# Substitutions in a nanobody against a Nocardioides Hpt domain protein

The target was an Hpt domain-containing protein from Nocardioides, possibly just one domain of it.

Target sequence: MEAVDRAVLERLADELGDHEAVVEIVRGYLDLLPSRLDELDIDPATETGDEATRPRRLAAHTLKSGAMLLGASALAGAAEQVEHGGGSVEAVRVEARSAARDWRRWLANALARNPRHQ

Starting nanobody (VHH) sequence: QVQLQESGGGLVQPGGSLRLSCAASGSTGNIYMMGWYRQAPGKQREQVATIILPNYIKYADSVKGRFTISRDNAKNTVYLQMNSLKPEDTAVYYCNAKEIDLNGTRSSSWGQGTQVTVSS

Computed backbone of the complex, before any changes:
């Protein structure tokens, strides 16, 4: 089962008019993925309210948006659950590993067919 | 639903600088792209500078090296630093934000625009 829908990546390439741009976006998302996942593990303070959970909610939000943009709907769904105070960070990590594997495979294939990247 | 408010436009001499700001408010949660477009009289709106999350930036060739886009994620605000301004940069500058929801539905929001005039 593929964690990344390649048609979504192709639609983004059409929107930008450049497949190389999509390569750069995917690489950038992968580069930041570990730090975003670490931000989800930060425990909120024991006090109530939106300020205590804002860093986790923002990190989950960023993961969700990027995942949808780059075709990883299962990762996006897991991140949305965490954004709204539910779900589990472990579920996000599981989906992130699957998406990252597929994104890295897509990158390798794109670079092998078009080695313009210097 | 996202509302965008631009600021920072004005009249400046050739060679001068301006800094535009665009603040996003409302339901900002699904924004994946923010940027600046411009439209001069009698011309089509053209892309100037955009940021796609997390950190991909694209500039129009005509502004590379002179304009710098940046984003304050905590405030959902994007800035455009415009240096070495030329009369050809005269236009209404529009902020744009693009969203994608969990169903994959894309939408786009525009500001009302801010006038930049480069003239002696």
């Amino acid at each position: 089962m593929e964690a990344v829908d390649r048609a979504v990546l192709e639609r983004l390439a059409d929107e930008l008019g450049d497949h190389e741009a999509v390569v750069e976006i995917v690489r950038g998302y992968l580069d930041l993925l570990p730090s975003r996942l670490d931000e989800l593990d930060i425990d909120p303070a024991t006090e109530t309210g939106d300020e205590a959970t804002r860093p986790r909610r923002l990190a989950a939000h960023t993961l969700k948006s990027g995942a949808m943009l780059l075709g990883a709907s299962a990762l996006a769904g897991a991140a949305e659950q965490v954004e709204h105070g539910g779900g589990s960070v472990e579920a996000v990590r599981v989906e992130a590993r699957s998406a990252a594997r597929d994104w890295r495979r897509w990158l390798a294939n794109a670079l092998a067919r078009n080695p313009r990247h210097q | 639903q996202v509302q965008l408010q631009e600021s920072g436009g004005g009249l400046v001499q050739p060679g001068g600088s301006l800094r535009l700001s665009c603040a996003a408010s409302g339901s900002t949660g699904n924004i994946y792209m923010m940027g600046w477009y411009r439209q001069a009289p009698g011309k089509q709106r053209e892309q100037v500078a955009t940021i796609i999350l997390p950190n991909y930036i694209k500039y129009a060739d005509s502004v590379k090296g002179r304009f710098t886009i940046s984003r304050d994620n905590a405030k959902n605000t994007v800035y455009l630093q415009m240096n070495s301004l030329k009369p050809e940069d005269t236009a209404v500058y529009y902020c744009n934000a693009k969203e994608i929801d969990l169903n994959g539905t894309r939408s786009s929001s525009w500001g009302q625009g801010t006038q930049v005039t480069v003239s002696s």

The site lay on target helices, where nonpolar residues (L16, I25, L32, M68, L69) mixed with acidic (E15, E80), basic (R36, K64) and other polar ones (H61, S65). Numbering runs sequentially along each chain, without an antibody scheme.

Initially, the binder's CDR1 loop hydrogen-bonded to target E15, H61, K64 and S65, CDR2 lay against the stretch around I25, and CDR3 reached M68 and E15. All structures and binding effects here were computed, not measured.

Each candidate was made from, and compared with, the best design so far, called the reference.

## Candidate 1: I31->S/D101->V

With I31->S/D101->V, predicted affinity stayed about level. In CDR1, I31 had only grazed target S65, and serine found no lasting contact. In CDR3, valine brushed target M68 as aspartate had. Both positions appeared peripheral, and the reference stood.

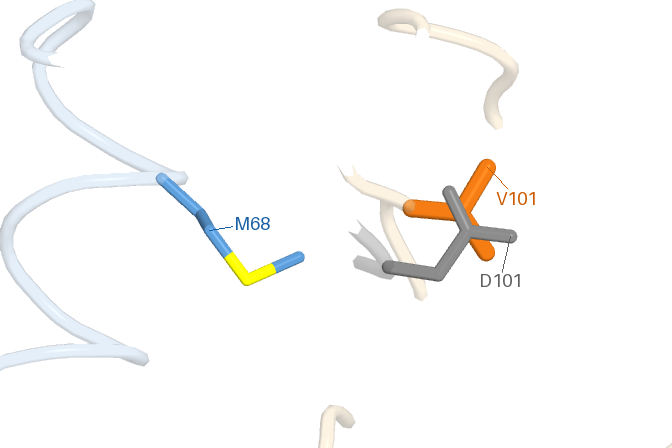
D101->V beside target M68, with the old side chain gray, the new one orange and the target blue. The close-ups each come from a single predicted structure, whose polar contacts are dashed; the text goes by what most predictions agree on, which may be fewer bonds.

## Candidate 2: N30->V/D101->S

The pair N30->V/D101->S made little difference to predicted affinity and was dropped. CDR1 position 30 exchanged a hydrogen bond to target K64 for packing against S65, while serine at 101 stayed marginal. That bond seemed replaceable here.

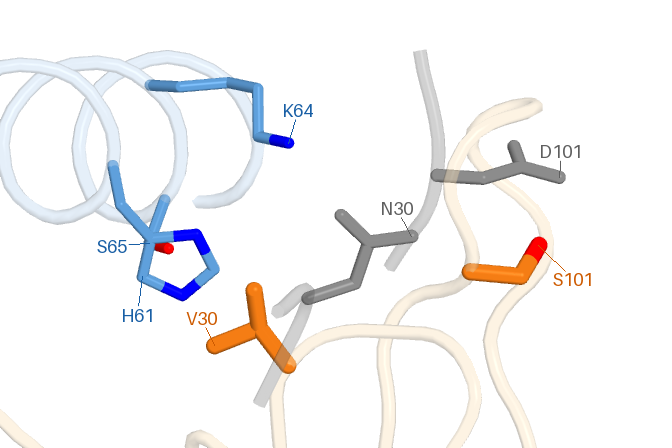
N30->V/D101->S with target H61, K64 and S65.

## Candidate 3: G29->S

Predicted affinity held steady with G29->S, which was not kept. The CDR1 glycine's backbone had hydrogen-bonded to target H61 and S65, whereas serine only skimmed them and K64. The contacts did not explain why this loss was tolerated.

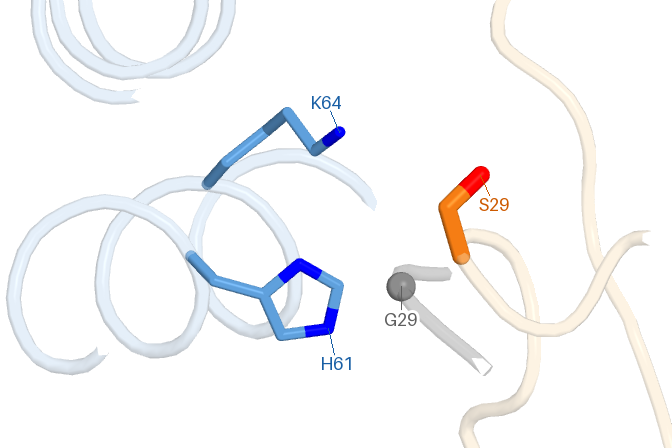
G29->S near target H61 and K64.

## Candidate 4: L102->W

L102->W left predicted affinity essentially unchanged. This CDR3 leucine rested against target K64, M68, A76 and E80, and tryptophan covered the same patch plus G77. Extra bulk apparently fitted without adding much, so leucine stayed.

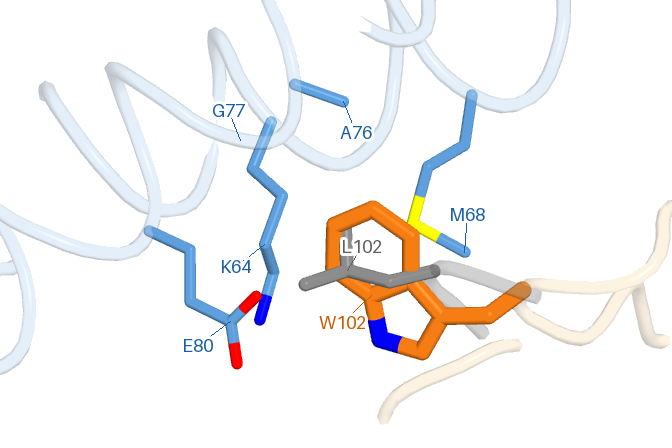
L102->W with target K64, M68, A76, G77 and E80.

## Candidate 5: D101->T/R106->Y

D101->T/R106->Y was predicted to leave binding much as it was. In CDR3, R106 had formed a salt bridge with target E15 while close to the likewise positive R11. Tyrosine still touched R11 but carried no charge, so lost attraction and relieved repulsion may have offset each other. Threonine at 101 hardly met target M68. Neither substitution was retained.

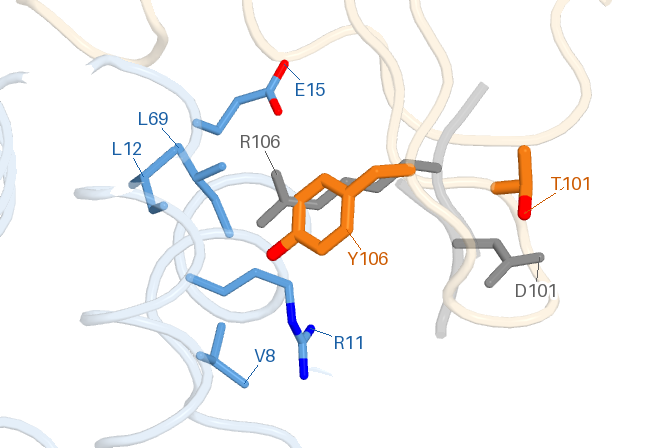
D101->T/R106->Y with target V8, R11, L12, E15 and L69.

## Candidate 6: G29->S/R106->Y

Predicted affinity fell with G29->S/R106->Y, and the pair was discarded. The binder could not be placed reliably, so its new contacts were unknown. Each substitution had been tolerated earlier, but perhaps the backbone bonds to target H61 and S65 and the salt bridge to E15 could not be spared together.

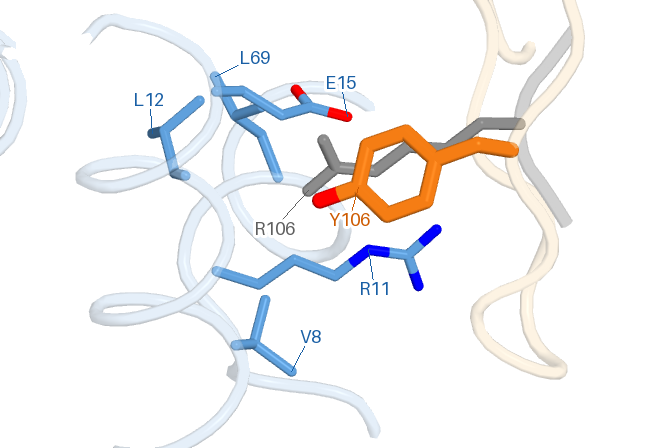
R106->Y with target V8, R11, L12, E15 and L69.

## Candidate 7: K98->R/D101->N

Predicted affinity rose with K98->R/D101->N, which became the reference. In CDR3, K98 had scarcely reached target E15, whereas arginine, with its broad guanidinium group, lay against it and formed a salt bridge. Position 101 still only grazed target M68. Elsewhere, binder N30 gained contact with M68, and binder P54 lost target Y29. The salt bridge was a plausible cause, although neither substitution was tested alone.

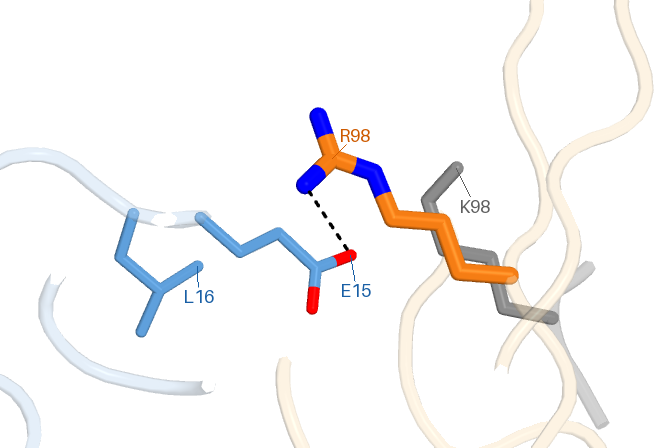
K98->R beside target E15 and L16.

## Candidate 8: N30->F

N30->F produced no clear change in predicted affinity and was set aside. Packing at this position moved from target M68 to S65. Binder Y56 gained a hydrogen bond to target D18, while binder P54 left L32, suggesting a rearrangement without net benefit.

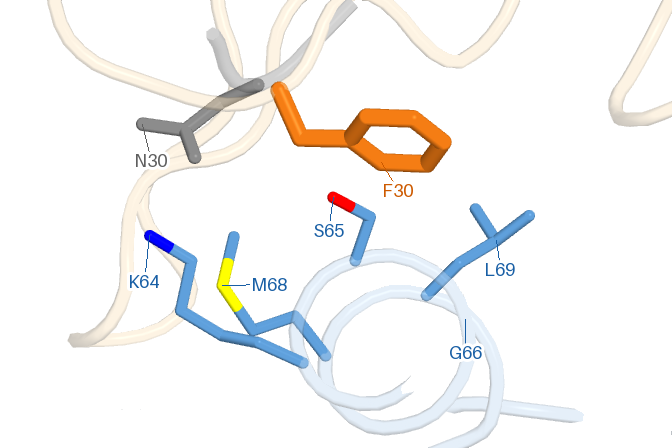
N30->F with target K64, S65, G66, M68 and L69.

## Candidate 9: P54->E

P54->E increased predicted affinity greatly and was carried forward. The CDR2 proline had leaned on target L32. Glutamate kept that contact, added T62 and formed a salt bridge with R36, while neighboring binder L53 settled against target G66 and L69. Charge pairing probably helped, and removing proline's backbone constraint may have let the loop fit better.

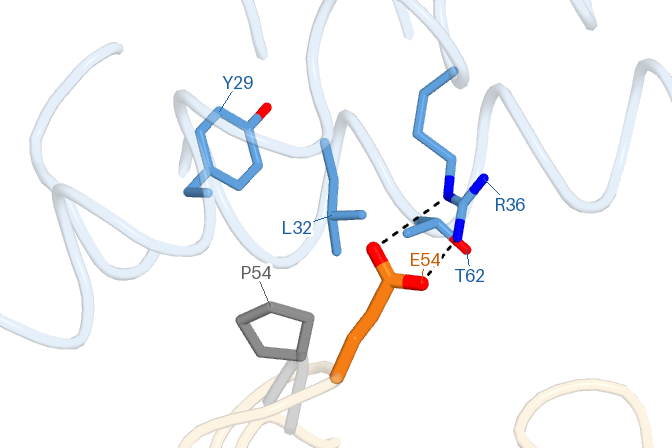
P54->E among target Y29, L32, R36 and T62.

## Candidate 10: Y32->F/L102->Y

Y32->F/L102->Y was predicted to impair binding and was not adopted. In CDR1, phenylalanine preserved contact with target L69 but lacked the hydroxyl that had bonded to E15. Tyrosine at 102 kept target M68, reached E80 and hydrogen-bonded to K64, while binder E54 lost T62. The missing hydroxyl was a likely cause, though the pairing left this uncertain.

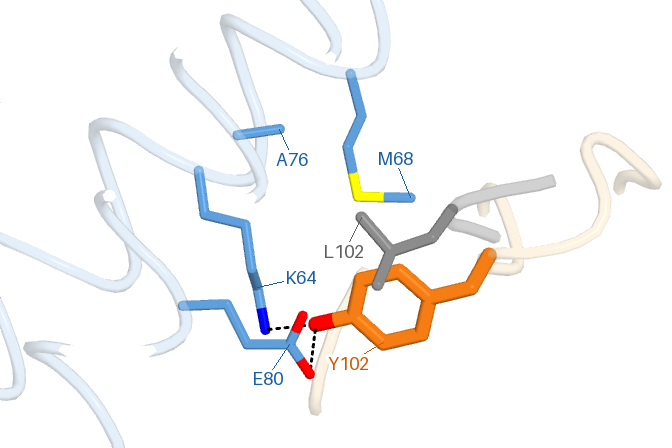
L102->Y with target K64, M68, A76 and E80.

## Candidate 11: N101->F

N101->F was predicted to improve binding and gave the new reference. Like asparagine, phenylalanine barely met target M68, so direct contact did not explain the gain. Binder N30 and L53 both gained packing against target S65, and N30 also hydrogen-bonded to it, hinting at an indirect effect on the loops.

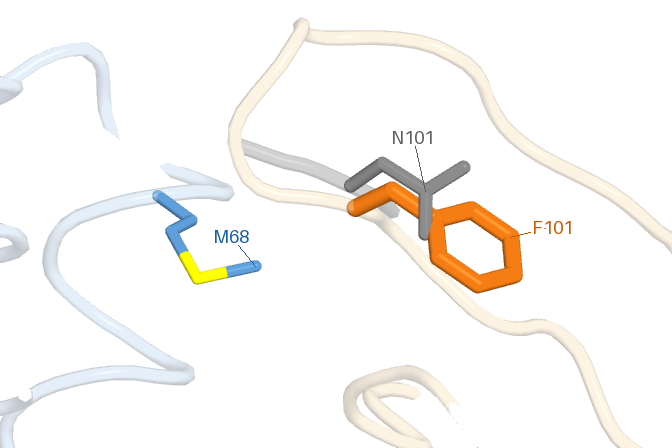
N101->F near target M68.

## Candidate 12: R106->P

Predicted affinity fell sharply with R106->P, so arginine remained. Proline lost the salt bridge to target E15 and made no stable contact. Binder N55 also lost its bond to the target G28 backbone and its contact with L32, and binder I100 left L69. Since tyrosine had been tolerated in candidate 5, proline may have distorted CDR3 beyond simply removing a charge.

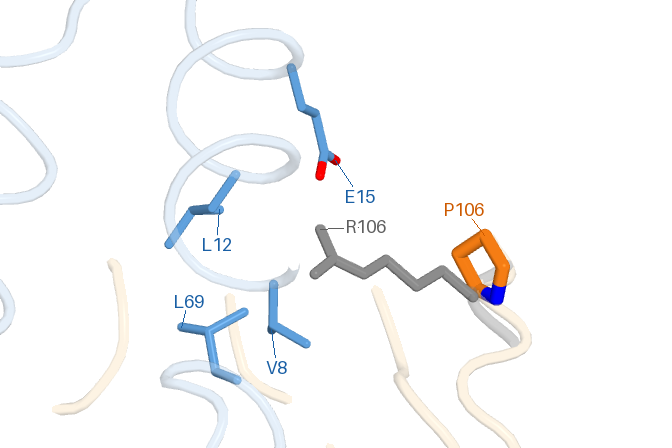
R106->P with target V8, L12, E15 and L69.

## Candidate 13: N30->I/L102->R

With N30->I/L102->R, predicted affinity decreased, and the reference stood. N30 by now hydrogen-bonded to target H61, K64 and S65, whereas isoleucine kept only the packing against S65 and M68. Arginine at 102 traded packing against target M68 and E80 for an E80 salt bridge. Either could have been responsible, since nonpolar residues had been tolerated at 30, though before this network formed.

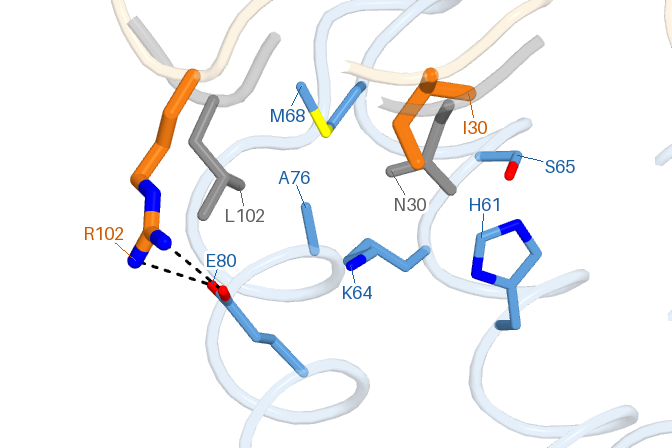
N30->I/L102->R with target H61, K64, S65, M68, A76 and E80.

## Candidate 14: N55->V/L102->W

Predicted affinity hardly moved with N55->V/L102->W, and neither was kept. In CDR2, valine gave up the bond to the target G28 backbone but added contact with I25. Tryptophan spread onto target K64 and A76 and hydrogen-bonded to E80. These gains may have been balanced by losses, including binder N30's bond to H61 and binder E54's packing against L32 and T62.

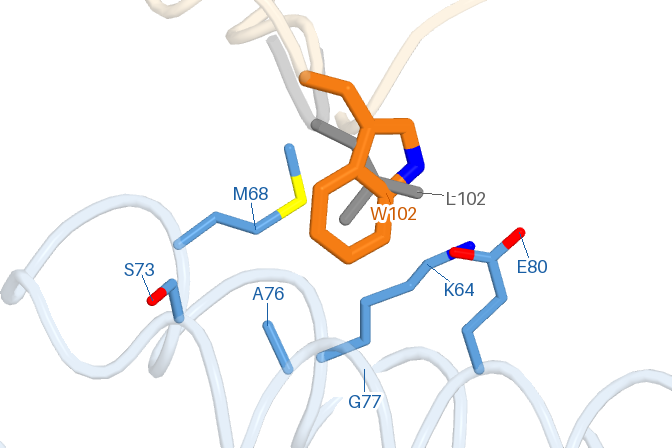
L102->W with target K64, M68, S73, A76, G77 and E80.

## Candidate 15: Y32->N

Y32->N brought a large decrease in predicted affinity and was rejected. Asparagine still touched target L69 but no longer bonded to E15, presumably being too short. Binder N30 and N55 also lost their bonds to target K64 and G28, respectively. Together with candidate 10, this suggested that both tyrosine's hydroxyl and its ring mattered.

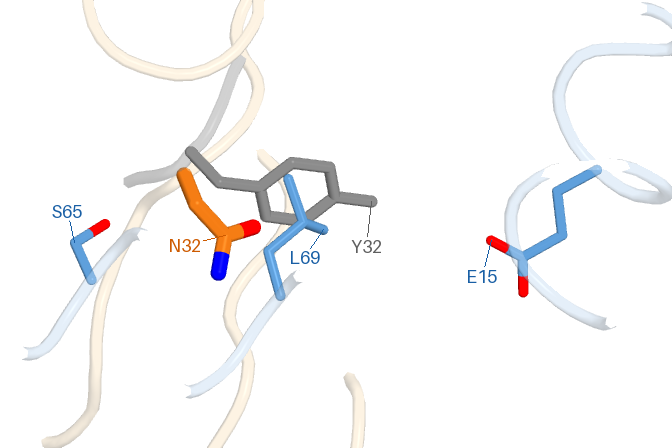
Y32->N with target E15, S65 and L69.

## Candidate 16: I100->E

I100->E was predicted to impair binding, so CDR3 kept its isoleucine. Glutamate still lay against target M68 and L69 and added a hydrogen bond to the L69 backbone. Binder N30 gained a bond to the target S65 backbone but lost those to H61 and K64. Placing a charge against nonpolar side chains probably cost more than the new bonds returned.

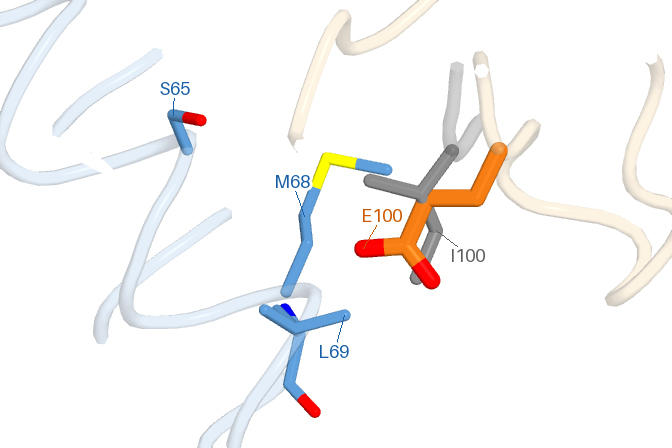
I100->E beside target S65, M68 and L69.

## The final design and what this target wants

Candidate 11 was the best overall, carrying P54->E/K98->R/D101->F relative to the start. Its predicted affinity was far higher, and its interface was modelled with confidence.

Final sequence: QVQLQESGGGLVQPGGSLRLSCAASGSTGNIYMMGWYRQAPGKQREQVATIILENYIKYADSVKGRFTISRDNAKNTVYLQMNSLKPEDTAVYYCNAREIFLNGTRSSSWGQGTQVTVSS

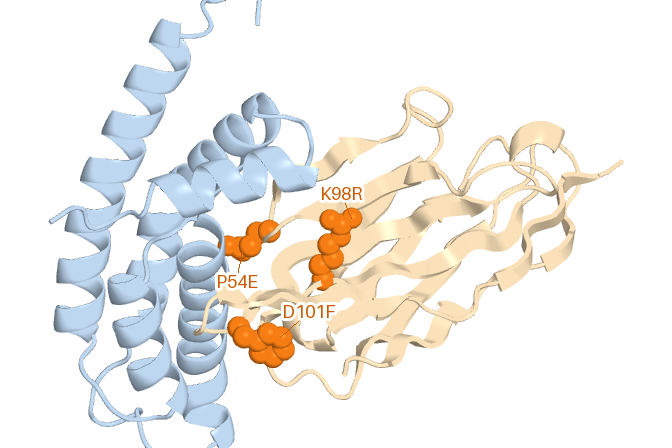
The final complex, with the target pale blue, the binder pale orange and side chains differing from the start as orange spheres.

The predictions favored complementary charges: binder glutamate at 54 facing target R36, and arginines at 98 and 106 facing E15, which also accepted a hydrogen bond from binder Y32. They favored nonpolar packing alongside, with binder I52 and Y56 around target I25, and binder L53, I100 and L102 across the M68 and L69 patch. Binder N30 and N55 supplied hydrogen bonds, though both were sometimes replaceable. Phenylalanine was preferred to asparagine at 101, for unclear reasons.

In the binder, the predictions disfavored proline at 106, asparagine at 32 and glutamate at 100, while tryptophan at 102 brought no advantage. Evidence against F32, I30, R102 and S29 combined with Y106 was less specific, because it came from paired substitutions.